Reshaping an antibody Fv against a bacterial winged helix-turn-helix regulator

A glycine just past the end of a helix was the landmark of this site, leaving a patch of bare backbone open to a binder. It belonged to a bacterial winged helix-turn-helix transcriptional regulator, possibly one domain of a larger protein. All structures and binding outcomes here were predictions, with no measured affinities behind them.

Target sequence: MGIDHESSTPLYVQLAALLRAQIEDGTITKRLPSVKTLSQEHGVSHITAERALTTLKDAGLITPVIGKGYYVAGT

Starting Fv: VH: EVQLQESGPGLVQPSQSLSITCTVSGFSSPYIAAHWVRQSPGKGLEWLGVIFIDGETEYNAAFISRLSISKDNSKSQVFFKMNSLQTNDTAIYFCVRNIIGGRFYAYWGQGTLVTVSA VL: DVLMTQTPLSLPVSLGDQASISCRSSQTLLSSDGIINLEWYLQKPGQSPKLLIYKASNRFSGVPDRFSGSGSGTDFTLKISRVEAADLGVYYCFQSLQTPYTFGGGTKLEIK

Folding the sequences together gives this model.
């Protein structure tokens, strides 16, 4: 699963779904990529990357750790 | 194969605007992100700005007052415009793209020389 | 702005020599996600820069294993174990940690 630029689904929703899938399949076990890393890897703005991470946080899948970024919840 | 090619005016007079078009090919998607970099004898390589896939831009603060980057995804083109050129803006201008899934400038255009001369 | 300082400015070598190029950043290039935001490029005369090394130590596709990058934090080194004629040109380090992204001043690898 990747980003479909021709989809009507907003980029931040697609990026959040990709990251959720990576958490669920064990590709991401602890620390998530930073906003900056997500922006560079996917060619999206920091705004889009931040919205993707906030979406996962609001869903309870990740937790911010001050000074260290986001971590998978319950680790 | 990914290719980027810049098309610019060559010669520009002081105080005029510079417009460069970057044409992108060899990608599977028409949605493009691109960085702009210039190279001059006096300052070497300078990052100027970026336009992201989502259309947001970010500019080097030294250029933000006179620089505009835009794109047309349907034509696979990125547009660079810089106002109020001076002779020290003489440089080779490159459009550059990151590798998808990476953060590195792997795809550079051949560059277009812009000379600013009275 | 992150200042990138390369040394030496010029590095004369004989073919077959080992070459070592240094790059120092004014602040750490290690981001909170553990990524080292340092790349190396080679620009041959009349050409655009070409990526050699990303994330400080990873060779880009098609780059010979005689090229190696090392370092973390603020001090970085590019080594070429056996210089070939195709390796001549100007080497740049580059930080992608924060905007404006910045290049080092370059190191010219040339024949003695």
């Amino acid at each position: 699963m990747g980003i479909d630029h021709e989809s009507s689904t907003p980029l931040y929703v697609q990026l959040a779904a990709l990251l959720r899938a990576q958490i669920e399949d064990g590709t991401i076990t602890k620390r998530l990529p930073s906003v900056k890393t997500l922006s560079q890897e996917h060619g999206v703005s920091h705004i889009t990357a931040e919205r993707a991470l906030t979406t996962l946080k609001d869903a309870g899948l990740i937790t911010p750790v001050i000074g260290k970024g986001y971590y998978v919840a319950g680790t | 194969e990914v290719q980027l090619q810049e098309s610019g005016p060559g010669l520009v007079q002081p105080s005029q605007s510079l417009s460069i078009t970057c044409t992108v090919s060899g990608f599977s998607s028409p949605y493009i992100a691109a960085h702009w970099v210039r190279q001059s004898p006096g300052k070497g390589l300078e990052w100027l700005g970026v336009i992201f896939i989502d259309g947001e831009t970010e500019y080097n603060a030294a250029f933000i007052s006179r620089l505009s980057i835009s794109k047309d995804n349907s034509k696979s083109q990125v547009f660079f415009k810089m106002n109020s050129l001076q002779t020290n803006d003489t440089a080779i201008y490159f459009c550059v793209r990151n590798i998808i899934g990476g953060r590195f400038y792997a795809y550079w255009g051949q560059g277009t020389l812009v000379t600013v001369s009275a | 702005d992150v200042l990138m300082t390369q040394t030496p400015l010029s590095l004369p070598v004989s073919l077959g020599d080992q070459a070592s190029i240094s790059c120092r950043s004014s602040q750490t290039l290690l981001s909170s996600d553990g990524i080292i935001n340092l790349e190396w490029y080679l620009q041959k005369p009349g050409q655009s820069p070409k990526l050699l090394i990303y994330k400080a130590s990873n060779r880009f596709s098609g780059v010979p294993d005689r090229f190696s990058g090392s370092g973390s934090g603020t001090d970085f080194t590019l080594k070429i174990s056996r210089v070939e004629a195709a390796d001549l040109g100007v080497y740049y380090c580059f930080q992608s940690l924060q905007t404006p992204y910045t290049f080092g001043g370059g190191t010219k690898l040339e024949i003695k």

HC and LC mark the binder's heavy and light chains, numbered sequentially along each chain rather than by an antibody scheme. The glycine was target G43. At the start, CDR-H2 lay along target G43, V44 and S45, while CDR-H1 met target H5. CDR-H3 and CDR-L3 faced the helix carrying target K36, T37, Q40 and E41, and CDR-L1 reached the preceding loop, from R31 to S34. Each step was compared with the incumbent, the best design up to that point.

The first step, HC P30T/I100Y/R103I with LC N37L, was predicted to strengthen binding and became the incumbent. HC R103 had hydrogen-bonded to target T37 and Q40, whereas isoleucine held no stable contact. HC positions 30 and 100 stayed peripheral. LC L37 packed against target K36, which the asparagine had only brushed, and LC Y101 and S96 gained hydrogen bonds to target K36 and Q40, respectively. A closer light-chain fit along the helix may have outweighed the lost arginine bonds, but no replacement was tested alone.

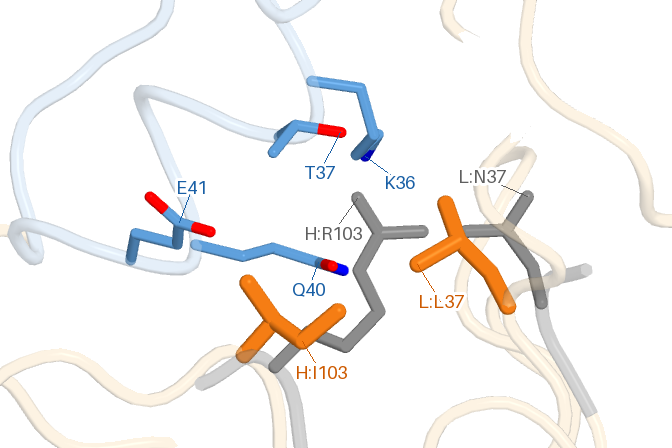
HC R103I and LC N37L beside target K36, T37, Q40 and E41, with old side chains gray, new ones orange and target residues blue. The close-ups each come from a single predicted structure, whose polar contacts are dashed; only those that persist from model to model count as bonds in the text.

LC D33K was predicted to weaken binding severely. This CDR-L1 aspartate had hydrogen-bonded to the backbone and side chain of target S34 and to T37, and the lysine variant could not be placed reliably. A carboxylate suits the start of a helix, where backbone NH groups and hydroxyls need acceptors. Lysine could not fill that role and probably brought an unwelcome positive charge near target R31.

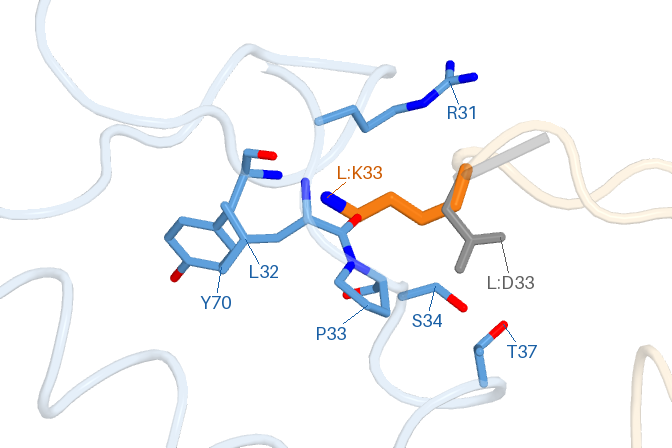
LC D33K, laid onto the earlier design's pose, near target R31, P33, S34 and T37.

With HC F52Y/E56A/G102S and LC L97V, predicted binding was essentially unchanged, so the incumbent stayed. Tyrosine covered target G43, V44 and S45 just as phenylalanine had. HC A56 gave up most of the glutamate's packing on target S45, suggesting that this contact was dispensable. The other two positions remained at the fringe.

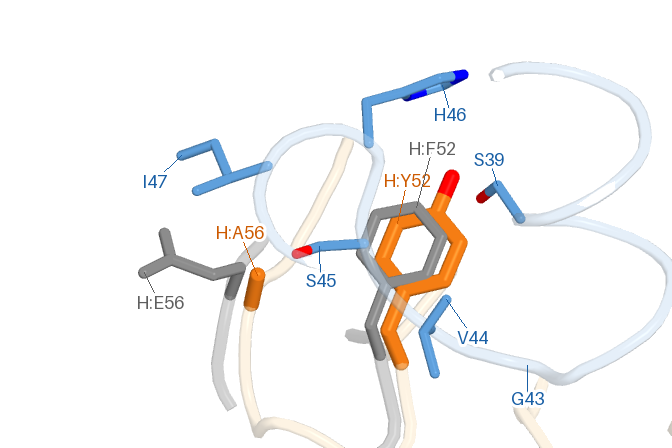
HC F52Y/E56A near target G43, V44, S45 and I47.

HC I53Q/G102N/I103Y underperformed badly in silico and yielded no trustworthy pose. HC I53 had packed against target L11, G43 and V44 while making a backbone hydrogen bond to G43. A polar amide in that hydrophobic spot was a plausible cause, although the two bulkier CDR-H3 residues could also have contributed.

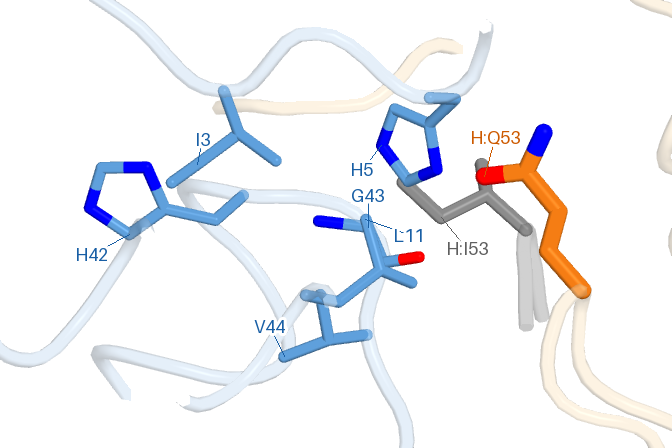
HC I53Q among target H5, L11, G43 and V44.

Next came HC D54T with LC L37I/Y101R, computed to be highly unfavorable. The binding geometry became uncertain. HC D54 had hydrogen-bonded to target T48 and to both the backbone and hydroxyl of S45, an arrangement threonine would struggle to copy. LC L37 and Y101 had both engaged target K36, and arginine would put like charges close together there. Either region could have been responsible.

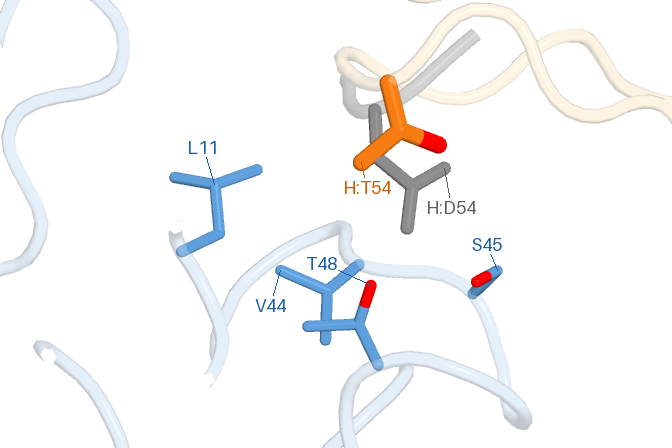
HC D54T, laid onto the earlier design's pose, near target S45 and T48.

On its own, LC Y101W was predicted to diminish binding. The CDR-L3 tyrosine had hydrogen-bonded to target K36, but tryptophan, which has no hydroxyl to accept that bond, found no lasting contact. LC L37 also lost its packing on the lysine. A new salt bridge between LC D33 and target R31 apparently did not compensate.

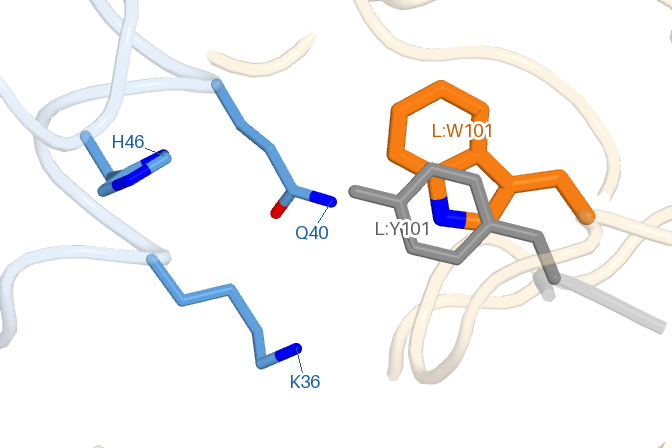
LC Y101W beside target K36, Q40 and H46.

Predicted binding was sharply reduced by HC I53P/G102R with LC S32G/D33E, and no dependable pose emerged. Proline lacks a backbone NH and could have disrupted the pairing of HC position 53 with target G43. Glutamate kept the charge of LC D33 but may have been too long for its bonds to target S34 and T37. With two glycine swaps alongside, the cause could not be assigned.

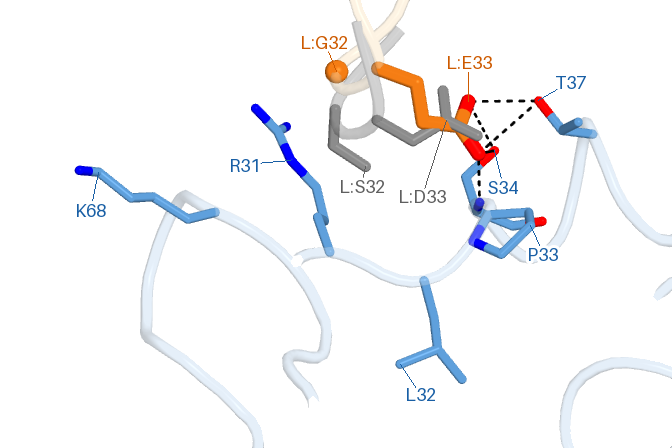
LC S32G/D33E near target R31, P33, S34 and T37.

HC A33E/F52D/D54N/N98F was also predicted to weaken binding greatly, leaving the complex poorly defined. HC A33 and F52 had packed against target G43, so the replacements probably forced carboxylates onto a surface suited to nonpolar cover. Asparagine removed the charge that HC D54 had presented to target S45 and T48. Phenylalanine could not reproduce the side-chain hydrogen bonding of HC N98, whose partner had been the backbone of target Q40.

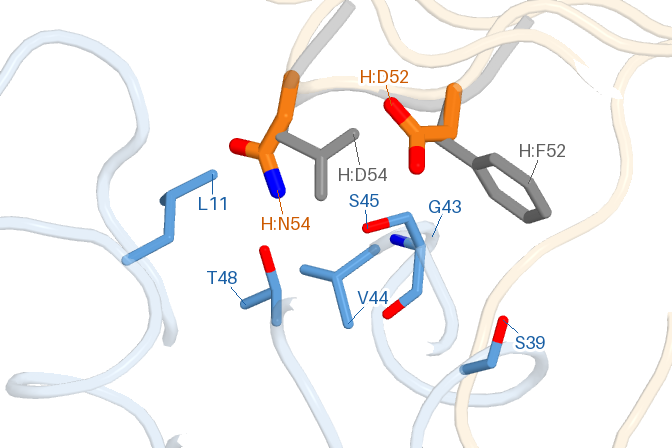
HC F52D/D54N, laid onto the earlier design's pose, near target G43, V44, S45 and T48.

HC T30S performed about as well as the incumbent in silico and was not kept. Threonine had grazed target I3, while serine settled against H5. This edge of CDR-H1 seemed indifferent to the missing methyl group.

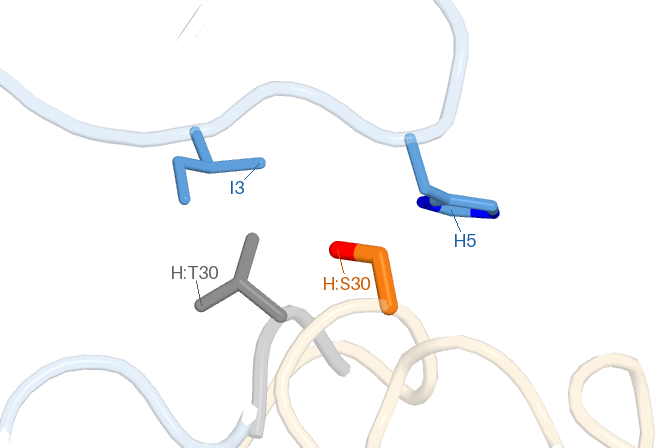
HC T30S near target I3 and H5.

The combination of HC S29E/F52L/E56Q and LC L97R was computed to be strongly unfavorable, with no reliable placement on the target. Leucine removed the flat ring that had lain across target G43, V44 and S45. Arginine added positive charge where LC L97 had skimmed target K36. Both were reasonable suspects, though the effects of HC E29 and Q56 could not be separated from theirs.

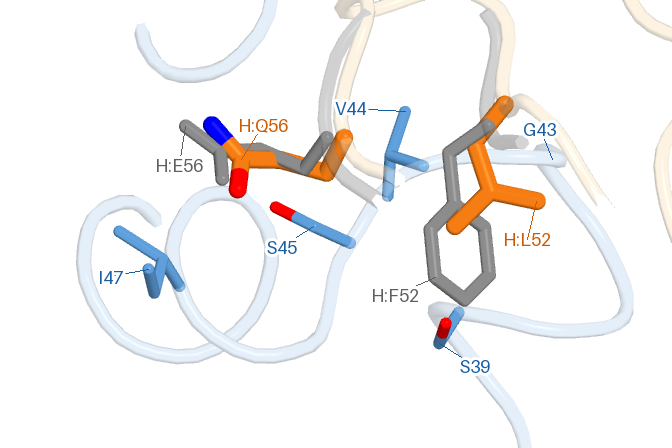
HC F52L/E56Q beside target G43, V44, S45 and I47.

HC S29L with LC K55Y/S96E left predicted binding about level, and the incumbent stood. Neither HC L29 nor LC Y55 held a contact. LC E96 lost the serine's side-chain bond to target Q40 but used its backbone to bond to K36 and Q40, which may explain the tolerance. Elsewhere, LC L37 gained packing on target Q40 and LC D33 formed a salt bridge with R31.

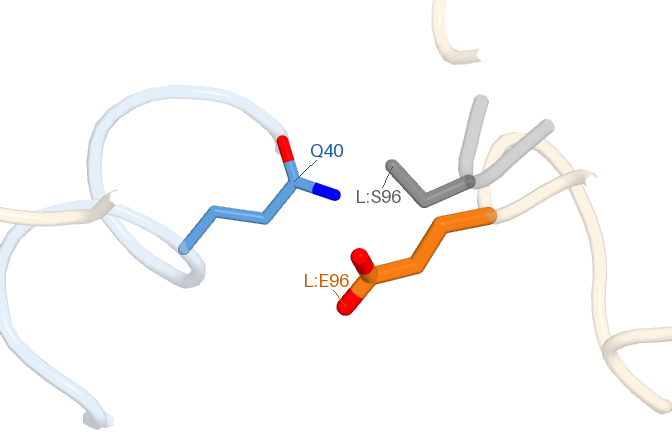
LC S96E next to target Q40.

The single replacement HC E56T was predicted to diminish binding drastically, and its pose was unresolved. Glutamate had merely packed on target S45, and alanine had been tolerated in an earlier combination, so lost contact did not explain the result. Threonine's branching close to the backbone may have disturbed CDR-H2.

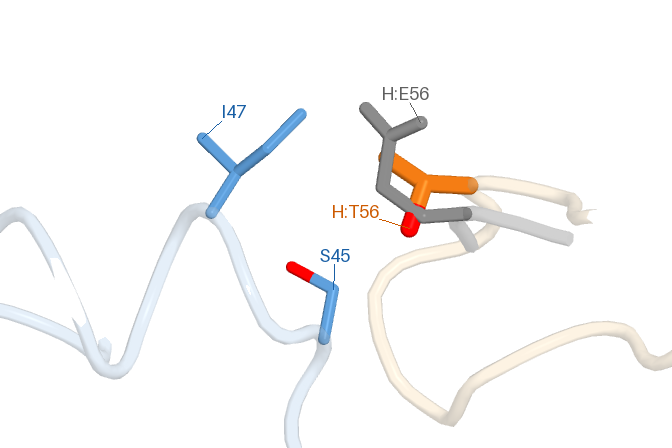
HC E56T near target S45 and I47.

For HC E56N, predicted binding was practically unchanged, and it was not adopted. Asparagine kept the packing on target S45 and added a hydrogen bond to it, while HC N98 lost its bond to the backbone of target Q40. Negative charge therefore appeared unnecessary at this position.

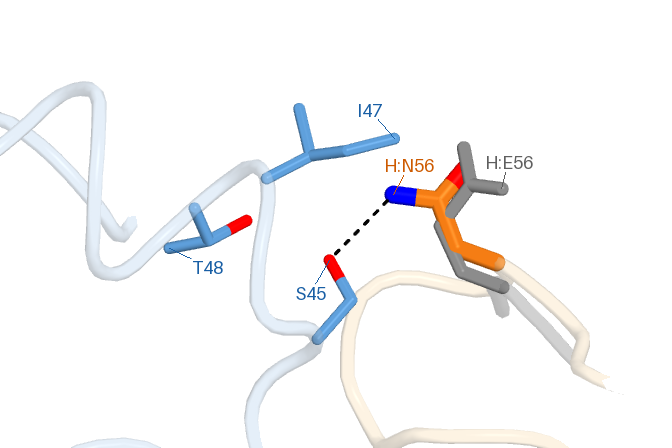
HC E56N near target S45, I47 and T48.

HC T30W/Y31F/E56Q/G101N was computed to be neutral, leaving the incumbent in place. HC W30 packed on target E6, F31 on target H5, and Q56 on target S45 and I47, while HC N101 stayed marginal. Extra contact around the rim brought no net gain. The tolerance of HC Q56 here also made it a less likely cause of the earlier loss that included it.

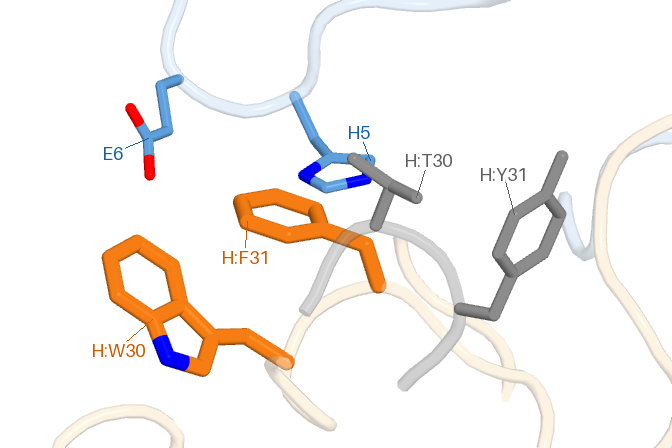
HC T30W/Y31F near target H5 and E6, with the old binder laid onto the new pose.

HC I32G/F52Y/Y100L was predicted to boost binding substantially and took over as the incumbent. HC I32 had made no consistent contact, whereas glycine came lightly against target G43. HC Y52 retained the same packing partners as phenylalanine, and HC L100 brushed target H42 as well as E41. HC N98 lost its bond to the backbone of target Q40. These modest shifts did not account for so large a gain, though removing bulk may have let the loops settle better.

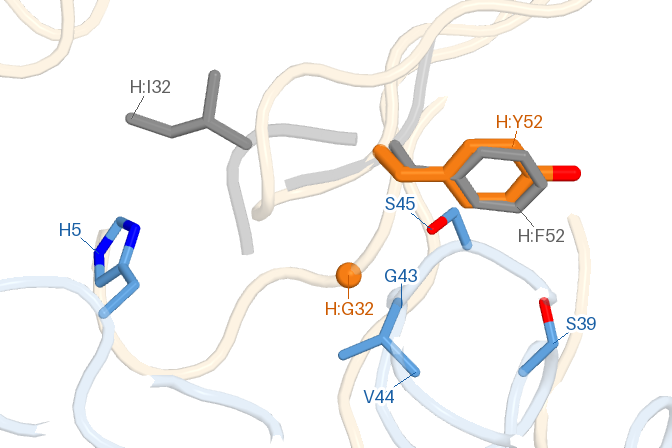
HC I32G/F52Y near target H5, G43, V44 and S45.

HC S28E/Y52F/L100P made no appreciable difference to predicted binding and was set aside. HC F52 covered the same target loop, HC P100 remained peripheral near target E41, and HC E28 lost a faint contact with target H5. The bond from HC N98 to target Q40 returned. Since the previous gain survived without HC Y52 or L100, it more likely came from HC I32G or from removing HC Y100.

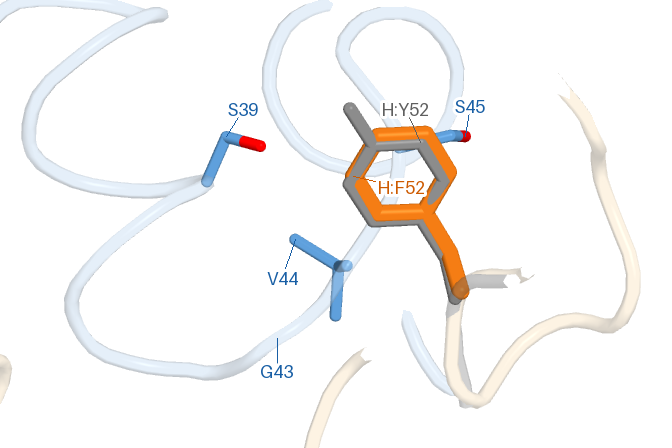
HC Y52F against target S39, G43, V44 and S45.

HC Y52F/I53V/E56D with LC L37N underperformed the incumbent in silico. HC V53 kept the backbone bond to target G43 but no longer reached L11. HC D56 gained a hydrogen bond to target S45 and lost packing on I47. LC N37 hydrogen-bonded to target K36 instead of packing on it, while LC S96 and L97 lost their backbone bonds to that lysine and LC S96 its side-chain bond to target Q40. Phenylalanine had already been tolerated, so reduced packing and a looser CDR-L3 were likelier explanations.

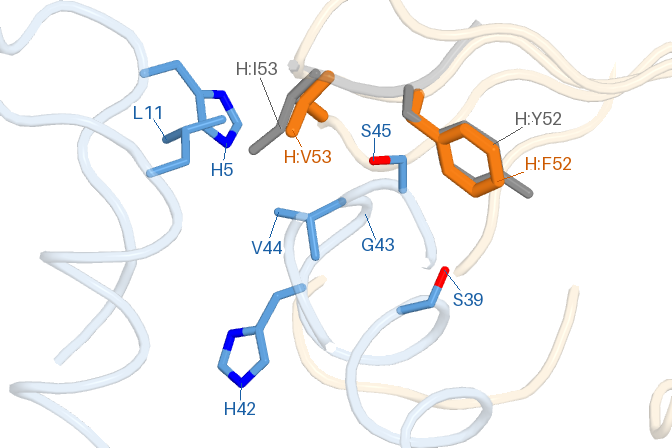
HC Y52F/I53V near target H5, L11, G43, V44 and S45.

Predicted binding was improved by LC S31N, which became the incumbent. Serine had made no persistent contact, but the longer asparagine hydrogen-bonded to target T37, plausibly reinforcing the nearby LC D33. That aspartate gained a salt bridge with target R31, and HC N98 regained its bond to target Q40. The improvement came despite lost packing of HC I53 on target V44 and of LC L37 on target K36, and a lost backbone bond from LC S96 to the same lysine.

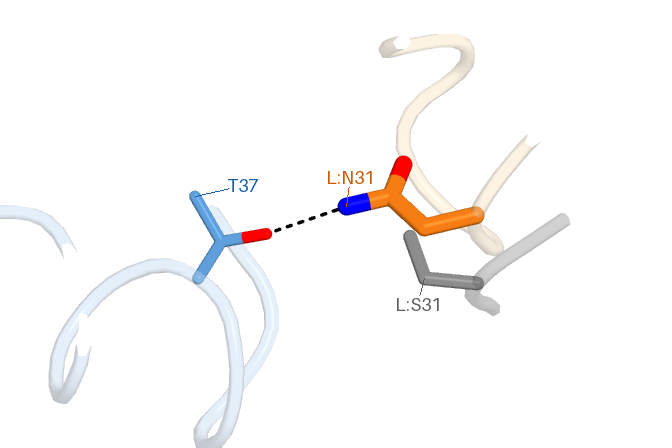
LC S31N beside target T37.

That design was the best overall, carrying HC P30T/I32G/F52Y/I100L/R103I and LC S31N/N37L. It far outperformed the start in silico, with a confidently modelled interface in which HC I103 now packed on target T37, Q40 and E41, and HC L100 on target H42.

Final Fv: VH: EVQLQESGPGLVQPSQSLSITCTVSGFSSTYGAAHWVRQSPGKGLEWLGVIYIDGETEYNAAFISRLSISKDNSKSQVFFKMNSLQTNDTAIYFCVRNILGGIFYAYWGQGTLVTVSA VL: DVLMTQTPLSLPVSLGDQASISCRSSQTLLNSDGIILLEWYLQKPGQSPKLLIYKASNRFSGVPDRFSGSGSGTDFTLKISRVEAADLGVYYCFQSLQTPYTFGGGTKLEIK

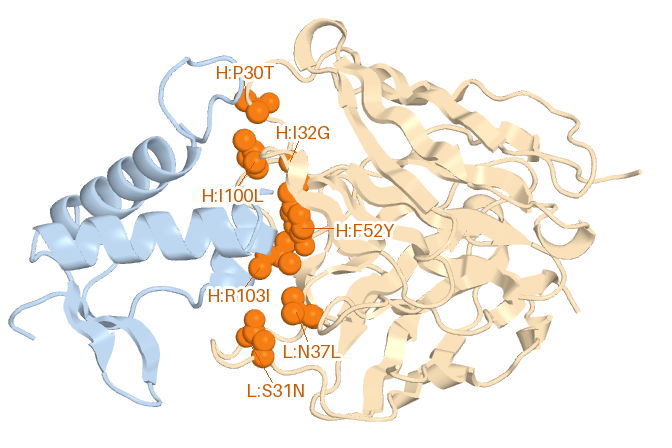
The whole final complex, with the target pale blue, the binder pale orange and side chains that differ from the start as orange spheres.

Taken together, the predictions favored an aspartate at each end of the site: LC D33 against target S34 and T37, near R31, and HC D54 against target S45 and T48. Between them, they favored a phenylalanine or tyrosine at HC 52 over the G43 loop, and isoleucine at HC 53, reaching target L11 while pairing with the G43 backbone. Along the helix, LC N31 suited target T37, and LC Y101 was preferred to tryptophan near K36. HC G32, LC L37 and HC I103 belonged to favorable combinations, although their individual contributions remained unproven.

The predictions argued against lysine at LC 33 and threonine at HC 56. Less directly, they disfavored other substitutes for either aspartate, polar or shorter side chains at HC 53, loss of the ring at HC 52, and arginine near target K36. HC positions 28 to 31 accepted several replacements, but added contact at that rim brought no predicted benefit.